How does a binder grip a surface that offers few charges to pair with? The target here is a transposase IS111A/IS1328/IS1533 N-terminal domain-containing protein, and the site is a largely helical face where glycines and small side chains lie among aromatic and aliphatic ones. A binder must match that uneven shape while leaving its own polar groups either partnered or in water.

The target sequence is MKRRIIGIDVGKNGGIVVYDTENNKLLECIKMPPTPKDLLDFLSIYKENSVCYLERVNGMTGQSASASFVFGESYGQLTMGLIACGIPTVTVSPQTWQKTIGLRNTDKLGKTEWKNILKKKAQQLFPYAKVTLATSDALLICEYGRIKEKE

The starting 70-residue minibinder is DDDDDDLTPAERARIRRFARLLRAALGDTMTDRERRLYRRVMRRPTARNFIRFIQTVIDFNDARVREAAQ

Predicted complex (target, then binder):
């Protein structure tokens, strides 16, 4: 098993989580660093003996071209950092990691309500972490990675 | 293509610039599939094409990292 599991919710409003599998500790739970340099510096600290779990996105959701462009720049910057640091990466769909964590939207909840349910779950799994809406999905993606790395 | 209609010339230029940076970072390690998607982005710099190229780069990066570790 890799010593570090890195969970990433891609985008400037997302977050990065680093988990130490040897000490069973959350090492980092931060919002996405604001610059490509800050992102690269952060990844460089944790690059050794690590695996990154990253949400897979098809750019064919109903998003505007402008929104897709902004996401694409953020995704590209992250990809450059992962390449530069040599960090192996597993991608996973939102549906898959949510299902694996035992969460399902009952079709009645709006986006804001559902995000708050995800945040509550992240806080339950990581009771000592400062969980925000920016970091909750990254925490859950990291938990997905912990489950998959034990299999 | 909905993505073509919405992007400004400046946004398209930034997509091309970023695609060139990714190409430079990958160098000789680019697969034929990545090269084809790179050329598609350079020809038609839509957000859709850009994201597809990035996803393909990250998909192949896992194999590159494992191979380098051996």
């Amino acid at each position: 098993m890799k010593r570090r599991i890195i969970g990433i919710d891609v985008g400037k409003n997302g977050g990065i989580v680093v988990y130490d599998t040897e000490n069973n500790k959350l090492l980092e739970c931060i919002k996405m660093p604001p610059t490509p340099k800050d992102l690269l510096d952060f990844l460089s600290i944790y690059k050794e003996n690590s695996v990154c779990y990253l949400e897979r996105v098809n750019g064919m959701t109903g998003q505007s071209a402008s929104a897709s462009f902004v996401f694409g720049e953020s995704y590209g910057q992250l990809t450059m950092g992962l390449i530069a640091c040599g960090i192996p990466t597993v991608t996973v769909s939102p549906q898959t990691w949510q299902k694996t964590i035992g969460l399902r939207n009952t079709d009645k909840l709006g986006k804001t309500e559902w995000k708050n349910i995800l945040k509550k779950k992240a806080q339950q799994l990581f009771p000592y972490a400062k969980v925000t809406l920016a970091t909750s999905d990254a925490l859950l993606i990291c938990e997905y990675g912990r489950i998959k790395e034990k299999e | 293509d909905d993505d073509d209609d919405d992007l400004t010339p400046a946004e398209r230029a930034r997509i091309r610039r970023f695609a060139r940076l990714l190409r430079a970072a990958l160098g000789d390690t680019m697969t034929d599939r990545e090269r084809r998607l790179y050329r598609r982005v350079m020809r038609r710099p839509t957000a859709r094409n850009f994201i597809r190229f990035i996803q393909t780069v990250i998909d192949f990066n896992d194999a590159r990292v494992r191979e380098a570790a051996q």

Every structure here is a model, and every gain, loss or tie in binding is computed rather than measured.

At the start, the binder's first helix and the loop before it cover target A65, F69 and M80, with binder R14 forming a salt bridge to target E73. Its third helix runs past target G72, Y75 and T79 toward P88, and binder D59 pairs with target R56. Each mutant is built on, and compared with, the best design so far, called the parent sequence. Mutations always refer to the binder.

Does R48E give the binder better predicted affinity than the parent sequence has? No, about equal, so it is not kept. This third-helix arginine has no lasting contact with the target, and glutamate only grazes target G59. Binder Q55 gains a hydrogen bond to target Y75, without evident benefit. Position 48 is probably too peripheral for its charge to matter.

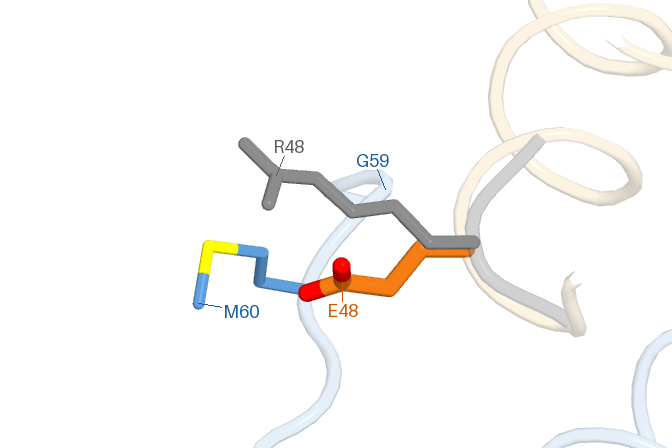
R48E beside target G59 and M60, with the old side chain in gray, the new one in orange and target residues in blue. Only one of the repeated predictions is pictured each time, with dashes for its possible hydrogen bonds; some don't hold up in repeat predictions, and the text doesn't count them.

True or false: E11D, R14H, A47V and D62R together would boost predicted affinity. False; it falls sharply, and no reliable complex emerges. In the parent sequence, binder E11, R14 and A47 all touch target F69. Histidine is shorter than arginine and mostly uncharged, so it may forfeit the bridge to target E73, but no single mutation can be blamed.

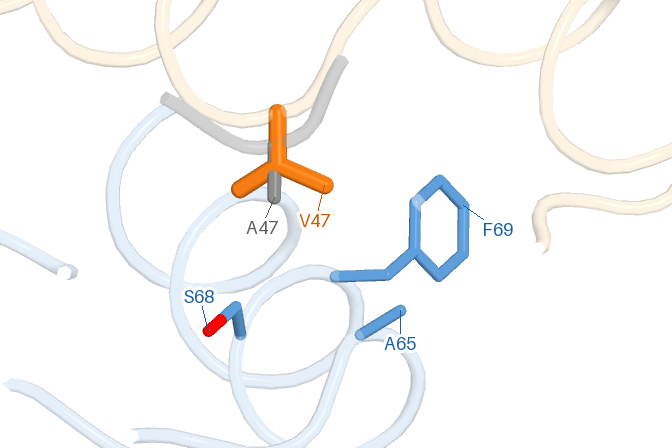
A47V with target A65, S68 and F69.

Are E11Y, L21I, L22M and F50Y expected to increase affinity? No; a large decrease is expected. The original residues meet target F69, M80 and G72, so this mutant alters much of the helical face at once. Its placement is too uncertain to show which contact suffers.

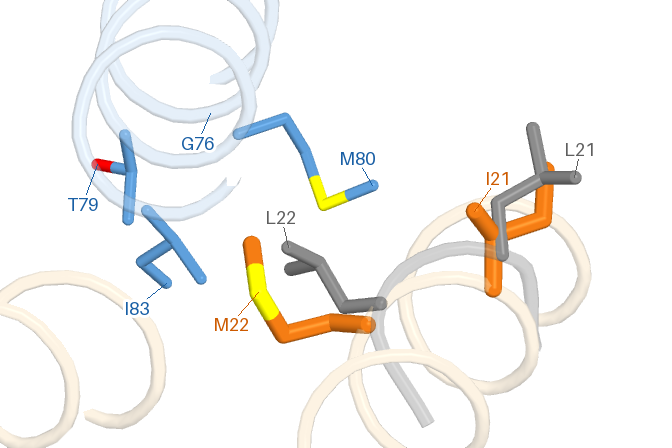
L22M and L21I near target G76, T79, M80 and I83.

Do E11D, I15R, Q55I and D62E improve on the parent sequence's modelled affinity? No, it is far poorer, again without a trustworthy arrangement. I15R puts a charge where a hydrocarbon meets target F69, and Q55I removes the amide that bonds to the backbone of target V57. Either could plausibly hurt.

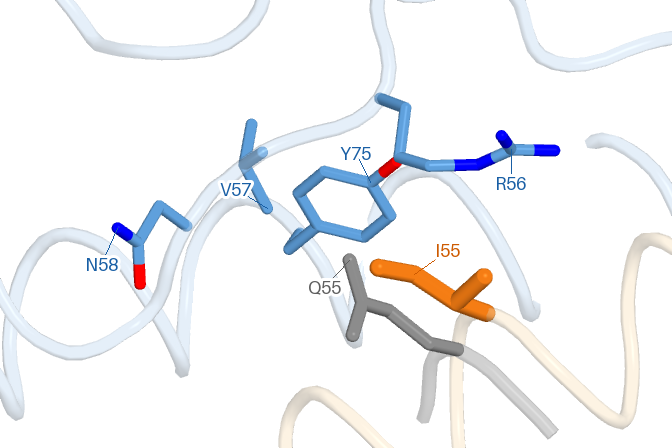
Q55I beside target R56, V57, N58 and Y75.

True or false: D6Q, F18Y and F50L would raise computed affinity. False; it goes down. Positions 6 and 50 keep their partners, target A65 and G72. In the first helix, Y18 hydrogen-bonds to target Q77 but leaves G76 and M80, while binder L7 and A47 lose target F69. The new bond may not repay the lost nonpolar contact.

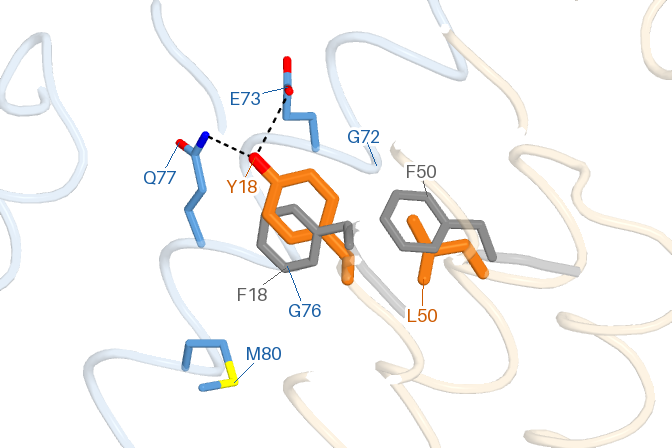
F18Y and F50L among target G72, E73, G76, Q77 and M80.

Is F50Q expected to increase affinity? Yes, an increase is expected, and this mutant becomes the parent sequence. The phenylalanine rests against target G72, whereas glutamine only brushes G72 and E73. Further along the third helix, Q55 gains a hydrogen bond to target Y75, I58 meets the same ring, and V65 reaches target I87. Removing a bulky ring opposite the glycine may let the helix seat better.

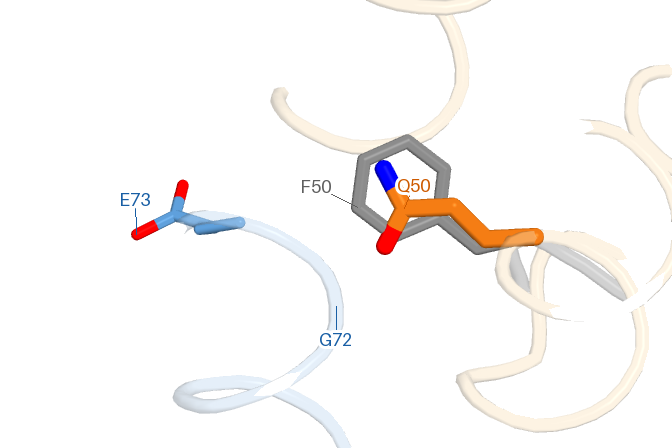
F50Q facing target G72 and E73.

Does V57I give better predicted affinity than the new parent sequence has? No, poorer. The binder's valine only skims target T79 and I83, and isoleucine makes firmer contact with T79, but binder V65 loses target I87. The extra carbon may nudge the end of the helix away, so a local gain need not help the whole.

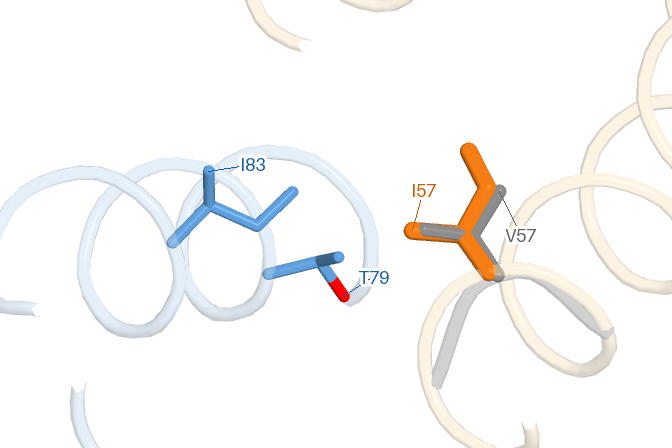
V57I next to target T79 and I83.

True or false: F18M, L21M and I51F would boost modelled affinity. True, it goes up, and all three are carried forward. M18 stays against target G76 and trades M80 for Q77, while M21 engages M80, which leucine hardly reached. F51 keeps isoleucine's contacts with target V57, F71 and Y75, leaves G72, and extends to G59 and M60. A broad ring seems suited to this nonpolar patch between loop and helix, though the mutations share the credit.

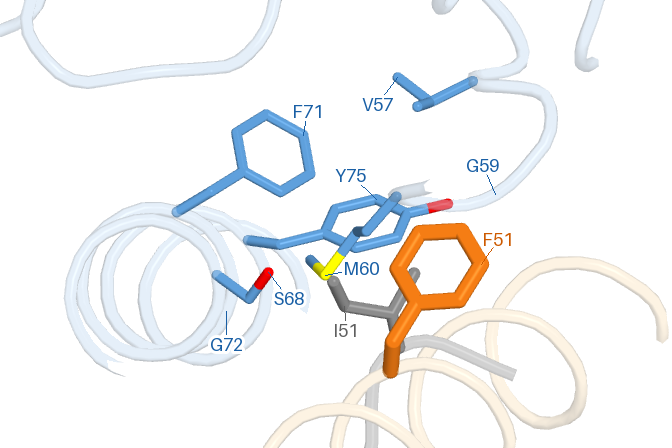
I51F amid target V57, G59, M60, F71, G72 and Y75.

Are E11Q, Q55E, V57D and D62L expected to increase affinity? No; a steep decrease is expected. Q11 still touches target F69, and L62 shifts from target T89 to V90. E55, however, loses glutamine's hydrogen bonds to target Y75 and the V57 backbone, and D57 nearly lets go of target T79. Carboxylates shed water reluctantly and normally cannot donate hydrogen bonds, which may explain the loss.

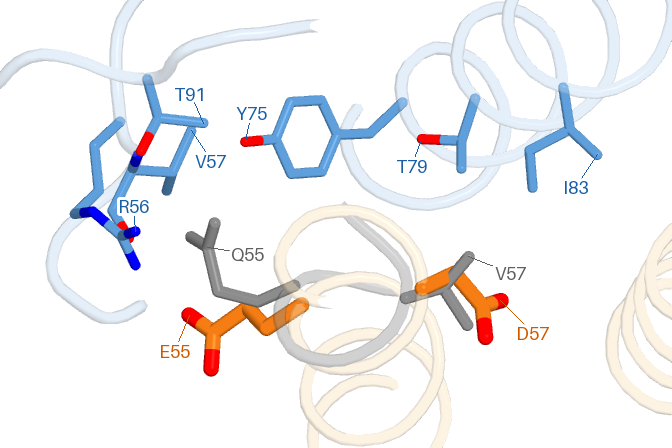
Q55E and V57D with target R56, V57, Y75, T79 and I83.

Does R66K improve predicted affinity? No, it stays about equal, and the parent sequence stands. Neither basic side chain, near the binder's C-terminus, holds a steady contact with the target. Binder Q55 loses its bond to the target V57 backbone, at no apparent cost.

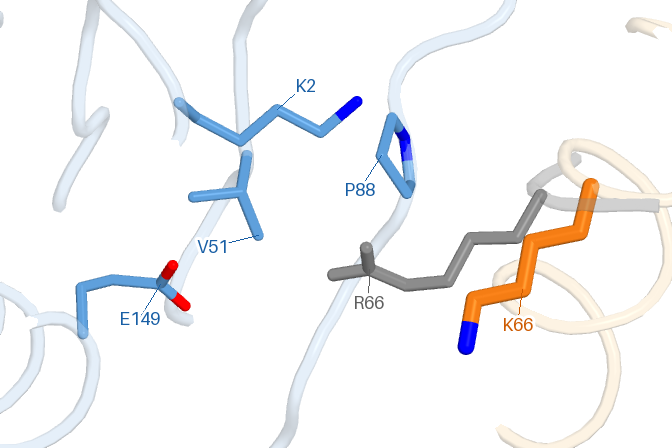
R66K with target K2, V51, P88 and E149.

True or false: D32P, D59E, N61Y and D62A would lift computed affinity. True, it rises, and all four join the parent sequence. The longer E59 keeps the salt bridge to target R56 and adds a hydrogen bond to T91. Asparagine 61 bonds to target T89 and the I87 backbone; tyrosine bonds to the backbones of both L82 and I87 while lying against L82, I83, I87 and T89. A62 loosens its hold on target T89, and P32, in the second helix, is off the interface. Positions 59 and 61 are the likeliest sources of the gain, although neither is tested alone.

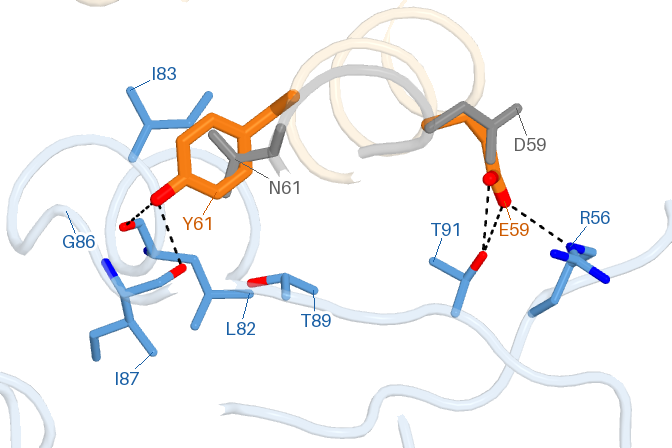
N61Y and D59E with target R56, L82, I83, I87, T89 and T91.

Are R14Y, Q50V and F51R expected to increase affinity? No; a large decrease is expected, and the model cannot settle on a bound position. R14Y removes the charge paired with target E73, Q50V sets a branched side chain opposite target G72, and F51R brings a charge to the patch around target F71. Any of these could contribute.

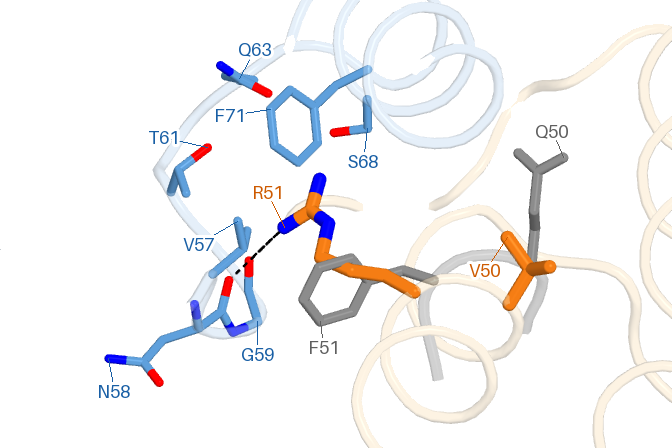
F51R and Q50V near target V57, G59, S68 and F71.

Do F51M, V57I, Y61H and A62P give better modelled affinity than the parent sequence has? No, poorer. M51 retains target F71 and Y75 but loses V57, G59 and M60, and H61 keeps none of tyrosine's contacts. I57 remains marginal. Proline at 62 may also distort the helix, since it lacks a backbone NH.

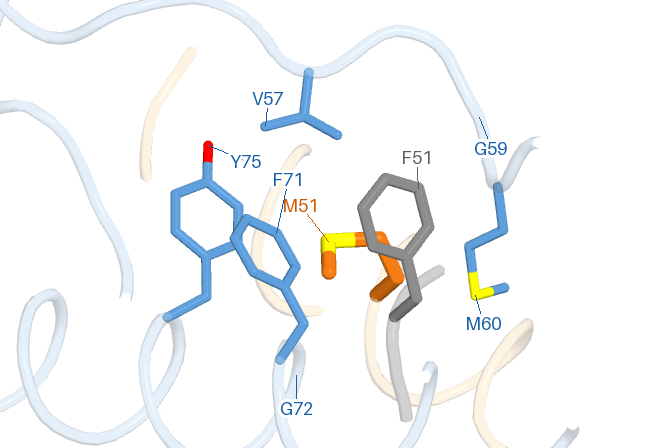
F51M with target V57, G59, M60, F71 and Y75.

True or false: Q50M, E59P and Y61L would boost predicted affinity. False; it drops heavily, leaving no dependable model of the complex. Proline cannot replace glutamate's bonds to target R56 and T91 and tends to break helices. Leucine has no hydroxyl to offer the target backbone at L82 and I87. These are plausible causes, while Q50M's part is unknown.

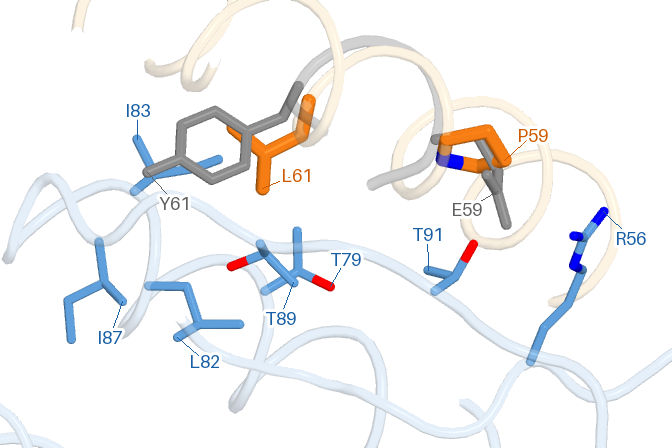
Y61L and E59P near target R56, L82, I87, T89 and T91.

Is L7W expected to increase affinity? No; a decrease is expected. In the loop before the first helix, tryptophan touches the same target residues as leucine, A65 and F69, while binder A47 loses F69. The larger ring finds no new partner and may crowd an already covered spot.

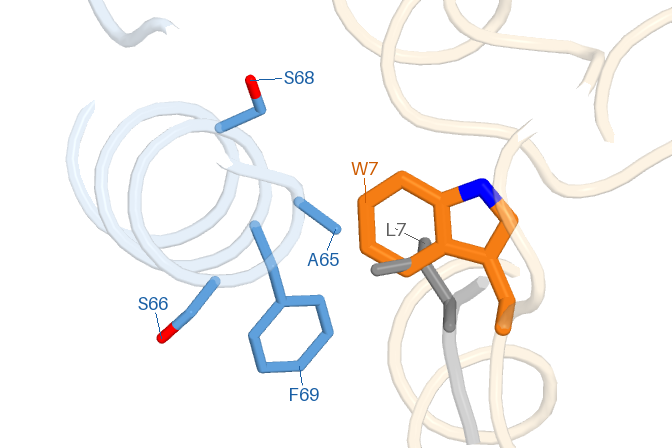
L7W beside target A65, S66, S68 and F69.

Do D5E, F51S, I54F and Y61Q improve computed affinity? No, it is much poorer. S51 gives up the phenylalanine's patch, keeping only a faint touch on target M60. Q61 preserves the backbone bonds to target L82 and I87 but no longer nestles against those residues. F54 adds target G72, and position 5 stays clear of the target. Lost nonpolar contact is a likely cause.

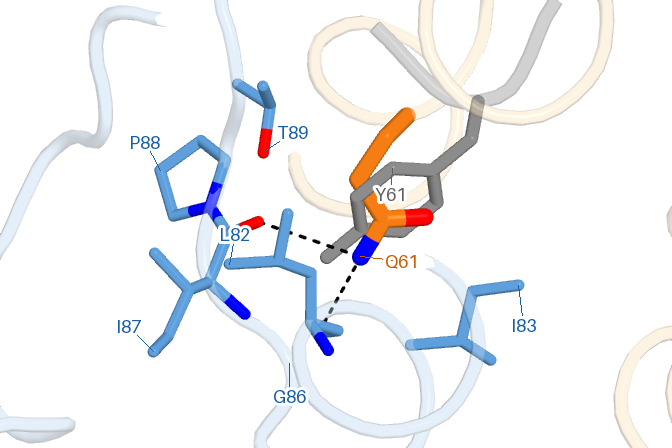
Y61Q among target L82, I83, I87, P88 and T89.

True or false: L22I, Q55I and V65I would raise modelled affinity. False; it goes down. I22 keeps target M80 but loses T79, and I65 meets target P88 just as valine does. I55 exchanges the bond to the target V57 backbone for contact with Y75, which binder I58 loses. That bond disappears harmlessly with R66K, so its loss alone is a doubtful explanation.

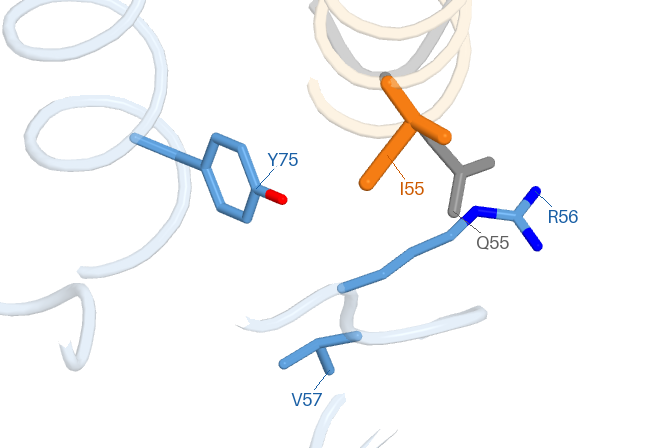
Q55I with target R56, V57 and Y75.

Are R14Y, M21F, L22A and Y61E expected to increase affinity? No; a large decrease is expected. Y14 gains a hydrogen bond to target Q77 but sacrifices the salt bridge to E73. F21 and A22 both touch target M80, though alanine falls short of T79. E61 retains only target I83, probably because a carboxylate suits neither the nonpolar side chains nor the backbone carbonyls there.

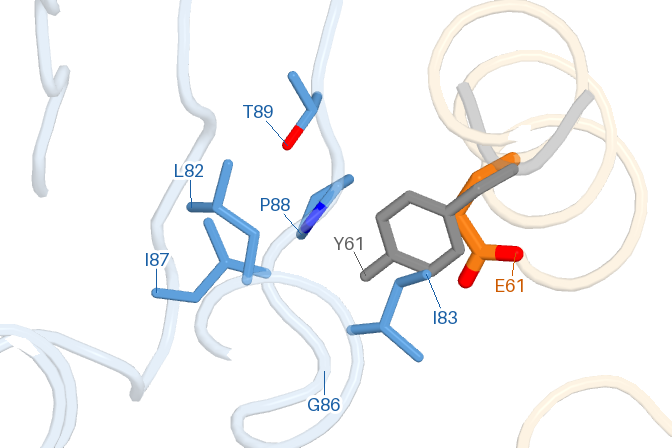
Y61E with target L82, I83, I87, P88 and T89.

Does I54A give better predicted affinity than the parent sequence has? No, far poorer. Isoleucine lies against target Y75 and G76, whereas alanine reaches only Y75. Binder I58 also loses target L54, and binder Y61 loses target L82. Glycine leaves a hollow on the target's helix, and filling it seems to steady much of the binder's third helix.

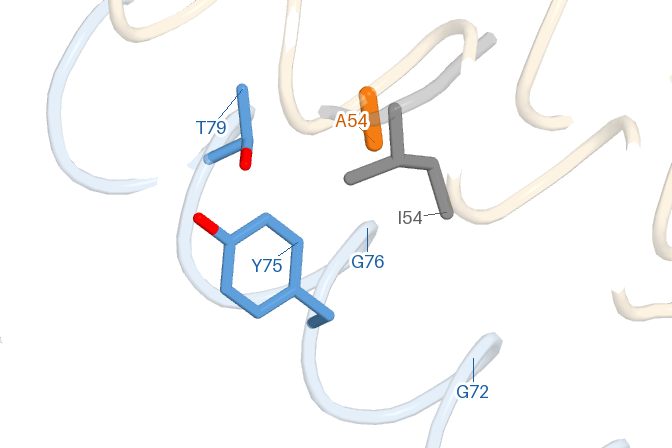
I54A opposite target G72, Y75, G76 and T79.

The best design overall carries F18M, L21M, D32P, F50Q, I51F, D59E, N61Y and D62A. It has a confidently modelled interface and is predicted to bind far better than the starting design.

Its sequence is DDDDDDLTPAERARIRRMARMLRAALGDTMTPRERRLYRRVMRRPTARNQFRFIQTVIEFYAARVREAAQ

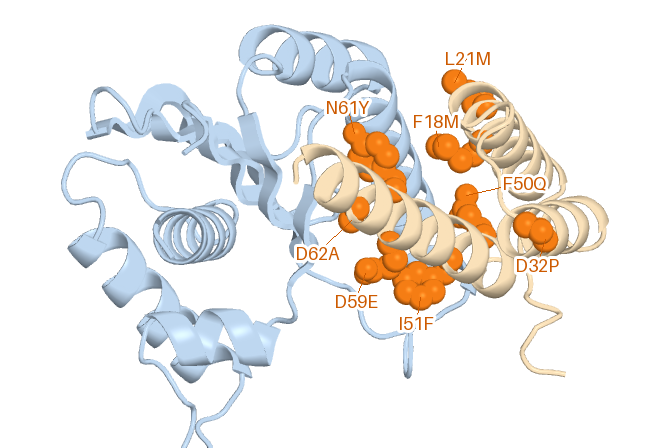
The final complex, with the target in pale blue, the binder in pale orange and side chains that differ from the start as orange spheres.

So what does this target want? Single mutations give the clearest lessons: the predictions favor isoleucine over alanine at binder position 54 to cover target G76, and glutamine over phenylalanine at 50, opposite target G72. They disfavor extra bulk at 7 and 57, and are indifferent to the swaps tried at 48 and 66.

On the less direct evidence of combined mutations, they favor phenylalanine at 51 for the patch around target M60, F71 and Y75, and tyrosine at 61 for both nonpolar contact and backbone bonds at target L82 and I87. Flexible nonpolar side chains at binder 18, 21 and 22 cover target G76 to M80, and a neutral amide at 55 meets the target V57 backbone. At the edges, the favored designs pair binder R14 with target E73 and binder E59 with target R56. The changes to avoid appear to be charges on the nonpolar patches, prolines within the third helix, and shrinking the side chains at 51, 54 or 61.